Scientist: The target is a histidine kinase/HSP90-like ATPase domain-containing protein, with this sequence: MSTARQTRPADGTGVRSAAGARAHAEATVRARWDSEGRTPHQQDMIDLSLVVSELVTNAILHGGGLAGFEVRTTGEGVRISVHDHSDVIPEAAGGTGELPAVHRGSGYGWPLVIRLARDIDVRRRPGGGKTVSVLVPLRDAPA

The starting minibinder is: SRKKREIRRKLESLYEFWKGRNPKLARIILALLEMHEAAPDNPGAFFYLDQFIDLIEELKKAAQ

The two are predicted to dock like this:
Amino acid sequence: MSTARQTRPADGTGVRSAAGARAHAEATVRARWDSEGRTPHQQDMIDLSLVVSELVTNAILHGGGLAGFEVRTTGEGVRISVHDHSDVIPEAAGGTGELPAVHRGSGYGWPLVIRLARDIDVRRRPGGGKTVSVLVPLRDAPA
Amino acid sequence: SRKKREIRRKLESLYEFWKGRNPKLARIILALLEMHEAAPDNPGAFFYLDQFIDLIEELKKAAQ
């Protein structure tokens, strides 16, 4: 019987839904801002929720499920990384803030990510699947 | 279809709630509604919009 369990409390270990991902990201940001005596800007938190929901929903709908979800606070805001099981890049990923074409079947691409996030990085993983990583800018609430 | 009309009604209701409260979010909802009305029925598109609706309703609860 092995007692050498390698469980660590990593970002997104228990996250399995868009709602769970939003809750995790919000809690992570609010805990970090609170520890520094700061309050995150309300509209930017809404933008964060929209971006997280779109990324996770696309992983579920088009990515073969959510393989991992990470939230990292930065000096400029929050970096969100989503791992899934598909090598397929969403068709609208190269768009410039426009909503996806409604005539392209089930794929919506990333219309909200393109409009609300920066530093979008998409990389295929060596063992299969991909990682989508984005920066959501996040200001402090007005004093 | 019934599902398409249900989604339309939800998006319209959420647009009305948000248009006087958060113009940026309201514009996003309106754009999604216009996209929804122009598109043929598609289960993937319905799933996407259902997830978005769930988020916007969550935001509405938090605003009340």

Colleague: Every structure here is modeled, and every binding outcome is a prediction drawn from the modeled interface rather than a measurement.

Scientist: Is the K24E+I28P design a stronger binder?

Colleague: No, it's predicted to be weaker. In the binder's helix 2, K24 packs against target Q43 and forms a salt bridge with D47, whereas E24 only grazes Q43. Proline loses I28's contact with target L112, and the binder shifts. Proline may distort the helix, but the two effects aren't separated.

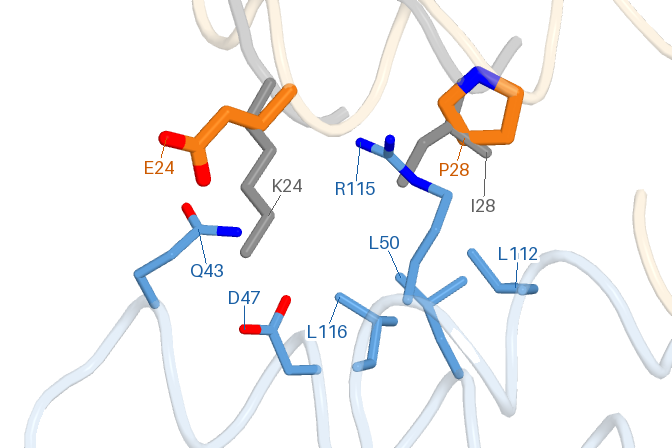
K24E+I28P, with old side chains in gray, new ones in orange and target residues, including Q43, D47 and L112, in blue. In every panel, a dashed line is a polar contact in that particular model; only those that persist from model to model count as bonds in the text.

Scientist: Compare K24N with the running best, still the starting design: which binds more tightly?

Colleague: The running best, by a wide predicted margin. Asparagine is shorter than lysine and lacks the charge that pairs with target D47. The design has no reliable placement on the target, though, so I can't pin the loss on that salt bridge.

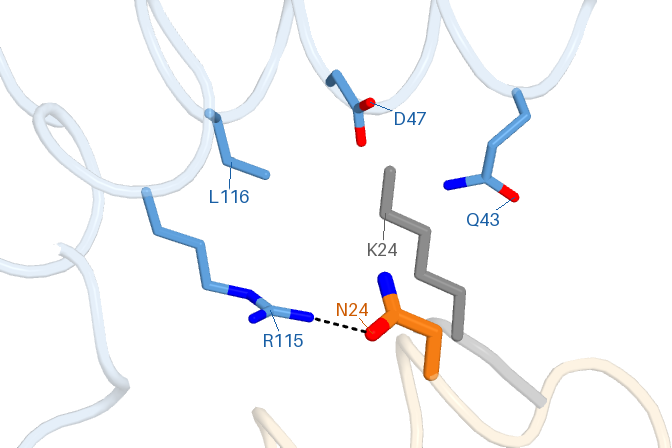
K24N with target Q43, D47, R115 and L116.

Scientist: Does L55R compromise recognition of the target?

Colleague: Yes, predicted recognition suffers badly. L55, in the binder's helix 3, rests against target R22, S49 and L50, and with arginine no dependable binding mode emerges. Burying a positive charge beside R22 is plausibly costly.

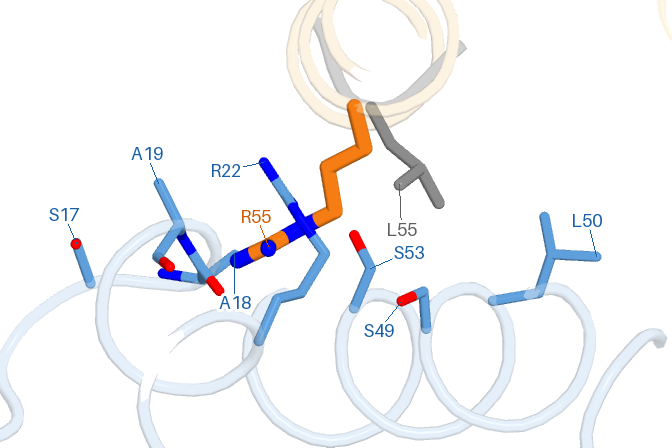
L55R laid onto the earlier design's pose, with target R22, S49 and L50.

Scientist: Would F47L make the binder better?

Colleague: Probably not; it looks far worse in the prediction. The F47 ring in helix 3 covers target T57, I60 and L61. Leucine is also hydrophobic, but may be too small for that patch, and the binder's position becomes uncertain.

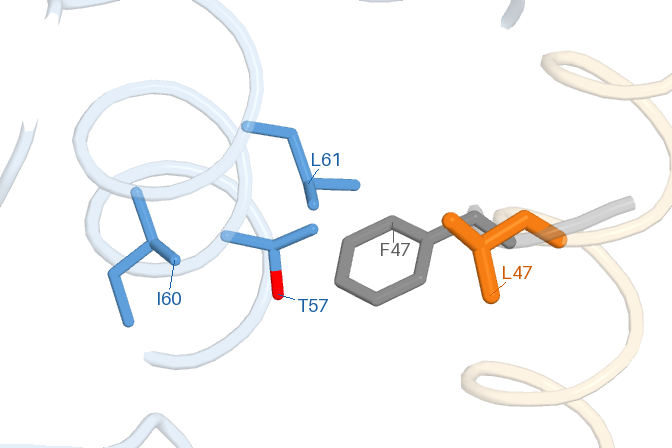
F47L with target T57, I60 and L61.

Scientist: Is the L55M design a stronger binder?

Colleague: No, it's predicted to be much weaker, with no convincing bound arrangement. Methionine keeps the nonpolar character but is unbranched and more flexible, so it may not reproduce leucine's fit against target R22, S49 and L50.

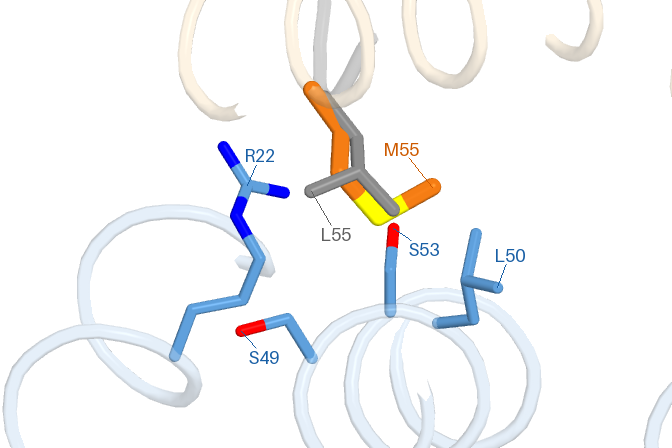
L55M with target R22, S49, L50 and S53.

Scientist: Which binds more tightly, I28L+F47H or the running best?

Colleague: The running best is expected to, by far. Leucine moves the branch point of the side chain facing target L112, while histidine offers a smaller, more polar ring to target T57, I60 and L61. The binder can't be placed reliably, and either substitution could be responsible.

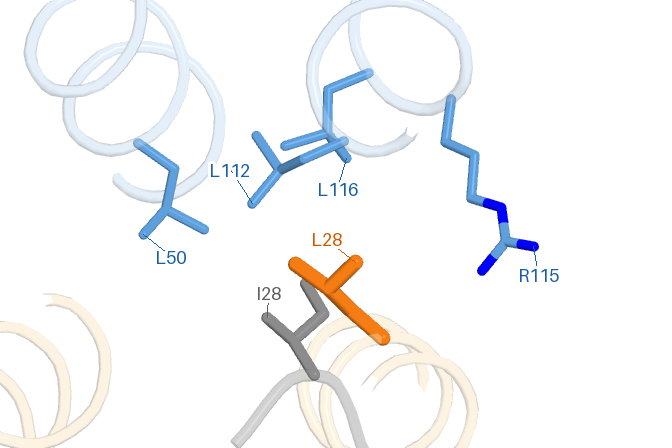
I28L with target L50, L112, R115 and L116.

Scientist: Does F52I+L55I compromise recognition?

Colleague: Yes, severely in the prediction, which settles on no trustworthy complex. Binder F52 lies against target L50 and L112, and L55, a turn along helix 3, shares L50. Removing the ring and adding two beta-branched residues might disturb both the packing and the helix.

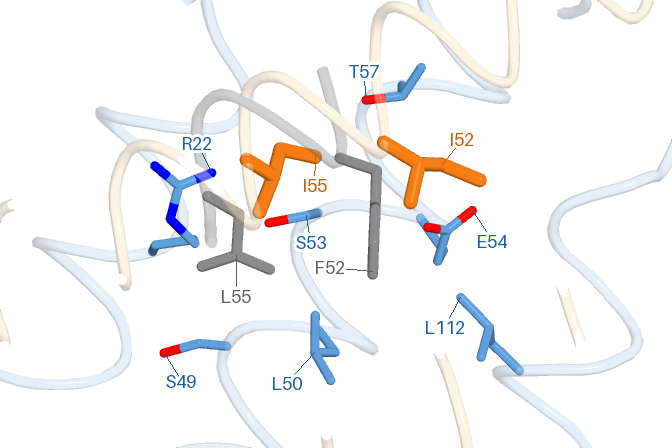
F52I+L55I with target R22, S49, L50 and L112.

Scientist: Would N22D improve the binder?

Colleague: Probably not; predicted binding is far worse. N22 sits in a binder loop and hydrogen-bonds to target Q43. Aspartate has a similar size, but adds a negative charge and loses the amide's hydrogen-bond donor. That could matter, although the modeled placement is too uncertain to tell.

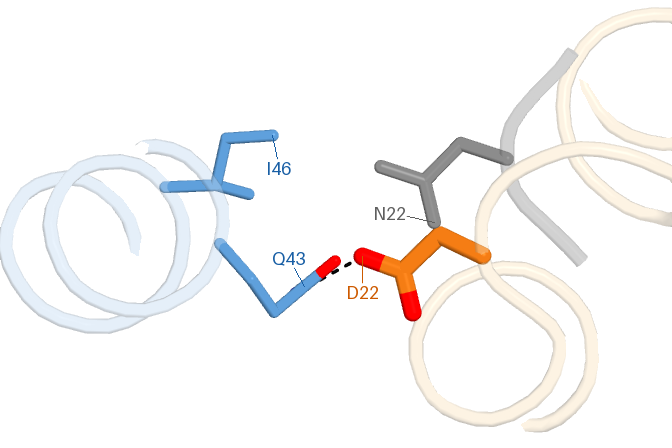
N22D with target Q43 and I46.

Scientist: Is L55V+A62Q a stronger binder?

Colleague: No, it's predicted to bind about as well, so the starting design stays. Valine keeps leucine's contacts with target R22, S49 and L50, though binder F52 loses L50. Near the end of helix 3, Q62 just brushes target E26, where alanine has no stable contact. In this pairing, a small beta-branched residue at 55 seems tolerable.

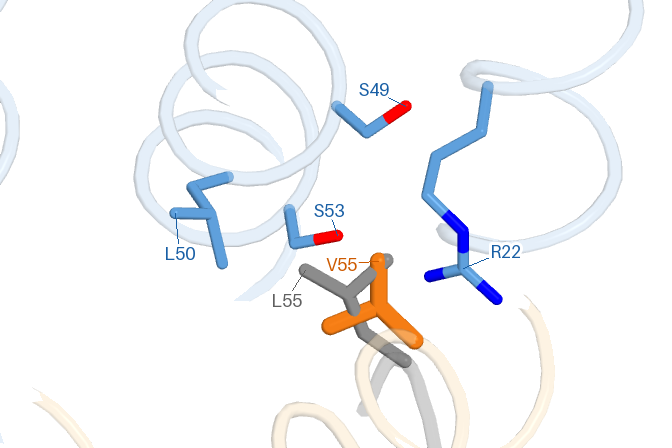
L55V with target R22, S49, L50 and S53.

Scientist: Compare L55F with the running best: which binds more tightly?

Colleague: The running best does, as modeled. Phenylalanine meets the same target residues as leucine, R22, S49 and L50, but other contacts rearrange. Binder L32 gains target Y108 and binder Y48 gains packing with E54 and G109, while binder Q51 and F52 lose T57 and L112, respectively. In this sequence, the ring may fit only at its neighbors' expense.

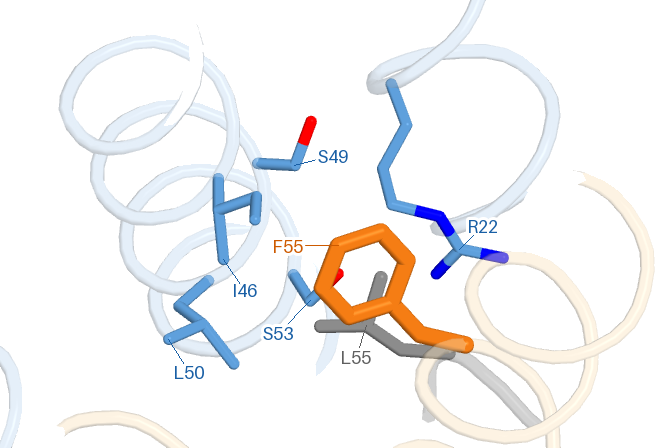
L55F with target R22, I46, S49 and L50.

Scientist: Does I28L+N42E compromise recognition?

Colleague: Yes, the predicted loss is large, and no clear docking position remains. Leucine reshapes the side chain that meets target L112, and glutamate adds charge to a binder loop where N42 only skims target G105 and S106. Both designs containing I28L fare very poorly, which casts suspicion on it without isolating it.

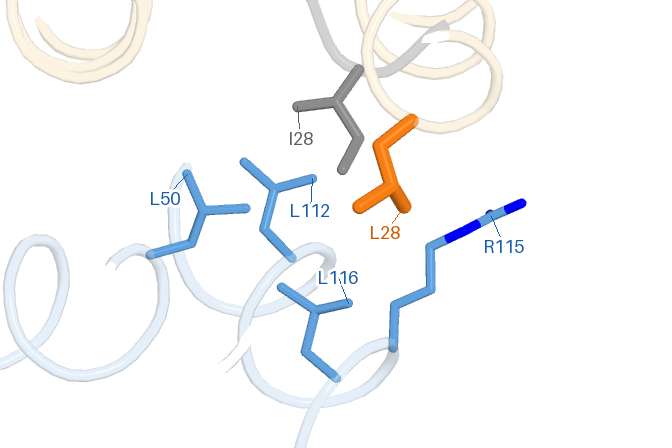
I28L with target L50, L112, R115 and L116.

Scientist: Would W18F+A45S make the binder better?

Colleague: Probably, yes. Predicted binding improves, and this becomes the running best. Position 18 in helix 1 has no lasting target contact with either ring. In helix 3, A45 lightly touches target S106 and Y108, while serine makes no consistent contact. The contacts don't explain the gain, and neither substitution can be credited alone.

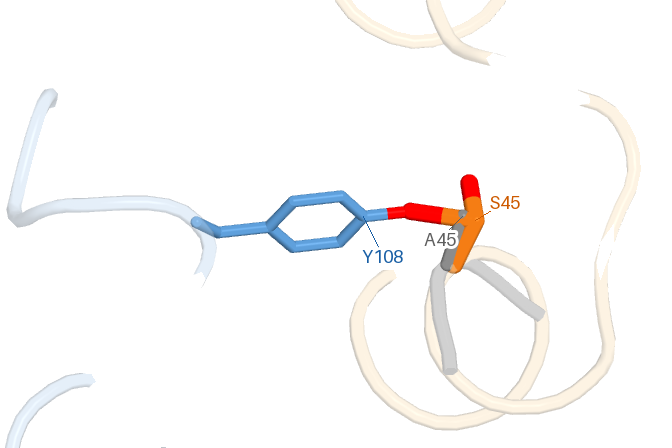
A45S with target Y108.

Scientist: With W18F+A45S in place, is the L55F design a stronger binder?

Colleague: Yes, it's predicted to be much stronger, and it carries forward. The ring keeps leucine's contacts with target R22, S49 and L50 and now reaches I46 too, plausibly burying more hydrophobic surface. The same substitution hurts the starting design, so its value depends on W18F+A45S, perhaps through a change in how helix 3 sits.

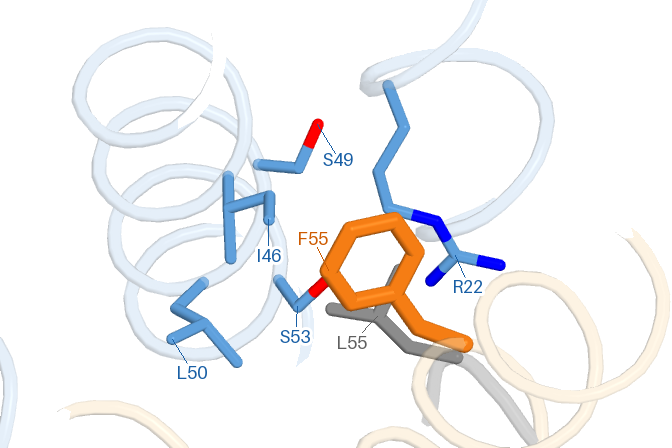
L55F with target R22, I46, S49, L50 and S53.

Scientist: Which binds more tightly, L49F or the running best?

Colleague: The L49F design, according to the prediction, so it becomes the running best. Neither leucine nor phenylalanine at this helix 3 position steadily touches the target, but binder I28 gains contact with target R115. The larger side chain may act indirectly, by adjusting the packing within the binder.

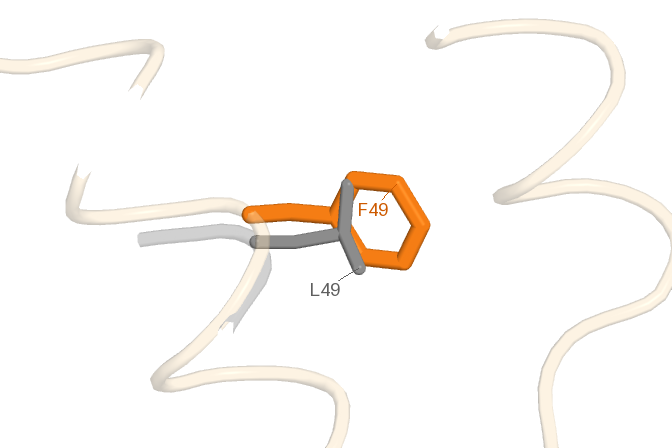
L49F, with no target residue close enough to be drawn.

Scientist: Does G44Y+F55I compromise recognition?

Colleague: Yes, predicted recognition falls sharply. In helix 3, tyrosine packs against target L61, which glycine hardly reaches. Isoleucine at 55 retains target R22, S49 and L50 but gives up I46. Binder I28, F47 and F52 also lose target R115, I60 and S53, respectively. That fits a role for the ring's reach at 55, though the bulky tyrosine could contribute to the loss.

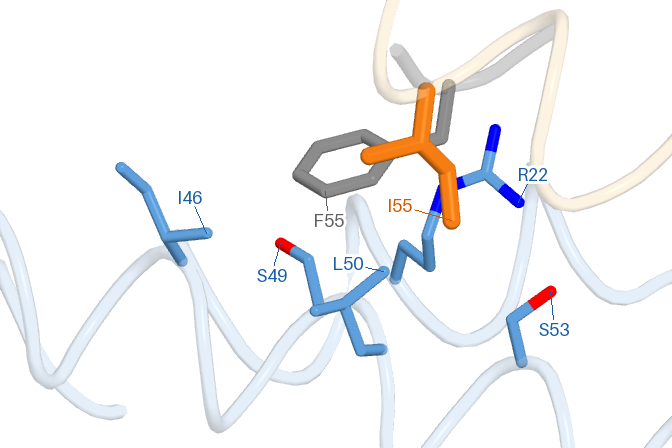
F55I with target R22, I46, S49 and L50.

Scientist: Would F47V+F52K make the binder better?

Colleague: Probably not; it looks far worse as modeled. Valine loses F47's hold on target T57, I60 and L61. Lysine forms a salt bridge with target E54 but abandons F52's packing with L50, S53 and L112. The binder shifts, and its Q51 leaves target T57. A new charge pair apparently can't make up for losing both rings.

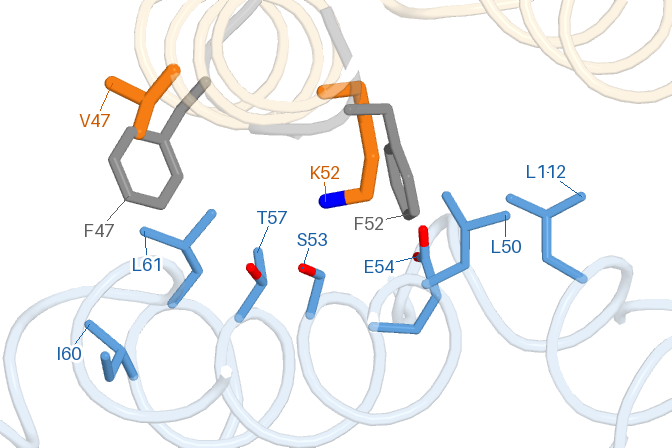
F47V+F52K with target L50, E54, T57, I60, L61 and L112.

Scientist: Is the K24R design a stronger binder?

Colleague: No, it's expected to bind about as well, and lysine stays. Arginine preserves the positive charge, the packing against target Q43 and the salt bridge with D47. Binder I28 loses target R115 at no evident cost.

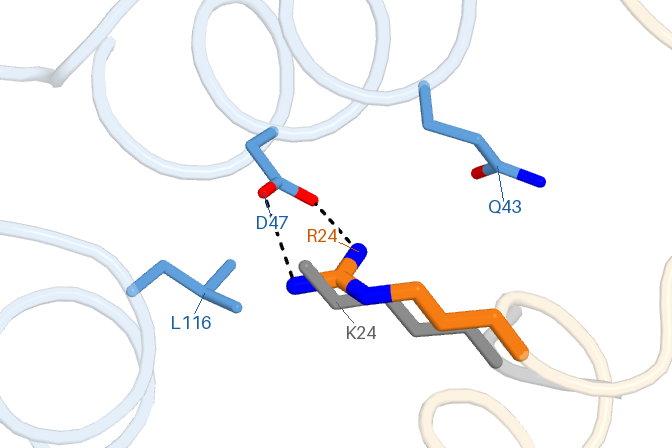
K24R with target Q43, D47 and L116.

Scientist: Compare K24E with the running best: which binds more tightly?

Colleague: Neither; they look equivalent in the prediction, so the running best stands. Glutamate still lies against target Q43 but loses the salt bridge to D47. That charge pair therefore seems dispensable here. The large loss with K24N may reflect a more fragile starting interface or something particular to asparagine, such as its shorter reach.

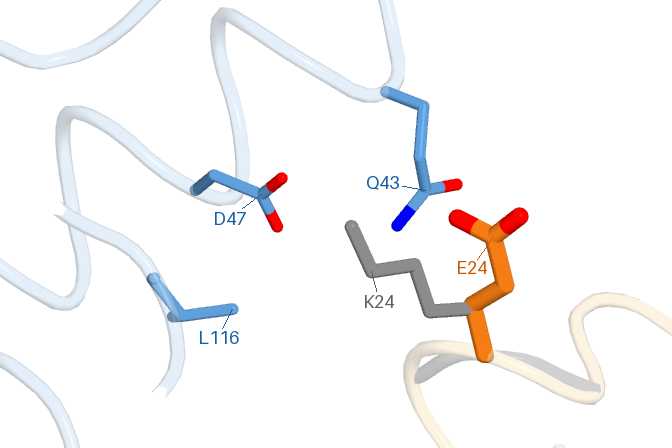
K24E with target Q43, D47 and L116.

Scientist: Does M35I compromise recognition?

Colleague: No, predicted recognition is essentially unaffected, and the substitution isn't kept. In the running best, M35 in helix 2 touches target L99 and P111, while the shorter isoleucine keeps only P111. Binder I28 loses target R115, and binder P40 gains target Y108, which may compensate.

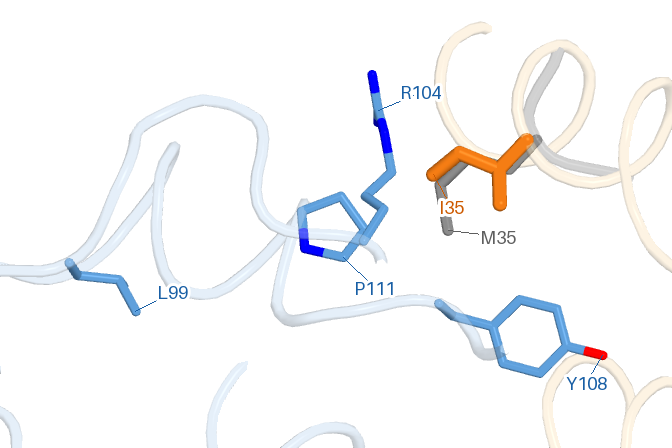
M35I with target L99, R104, Y108 and P111.

Scientist: Which design is best overall?

Colleague: The one carrying W18F+A45S+L49F+L55F. It has a confidently modeled interface and is predicted to bind far better than the start. Its sequence is: SRKKREIRRKLESLYEFFKGRNPKLARIILALLEMHEAAPDNPGSFFYFDQFIDFIEELKKAAQ

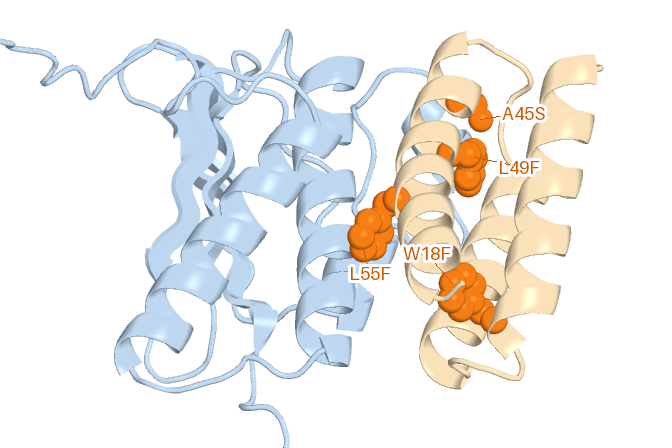
The final complex, with the target in pale blue, the binder in pale orange and side chains that differ from the start as orange spheres.

Scientist: What does this target want from a binder?

Colleague: The predictions favor an aromatic face on helix 3, laid against the target's helices. Binder F47 covers target T57, I60 and L61; binder F52 covers L50, S53, E54 and L112; and binder F55 covers R22, I46, S49 and L50. The ring at 55 helps with W18F+A45S present and hurts without them. That pair and L49F show that residues without steady target contacts also count.

Around this core, binder Y48 hydrogen-bonds to target E54, binder E58 pairs with R22, and binder Q51 and L59 rest on T57 and I46, though none is varied here. The predictions also favor keeping the amide of binder N22 at target Q43 and, less certainly, binder I28 against target L50, L112 and R115. The improved binder is more permissive at 24, where long side chains of either charge serve, and at 35, which accepts isoleucine.

They disfavor leucine at 47, aspartate at 22, asparagine at 24, and arginine or methionine at 55, at least in the starting sequence. Every design that removes the phenylalanine at 47 or 52 is predicted to bind far worse, even one that gains a salt bridge in exchange.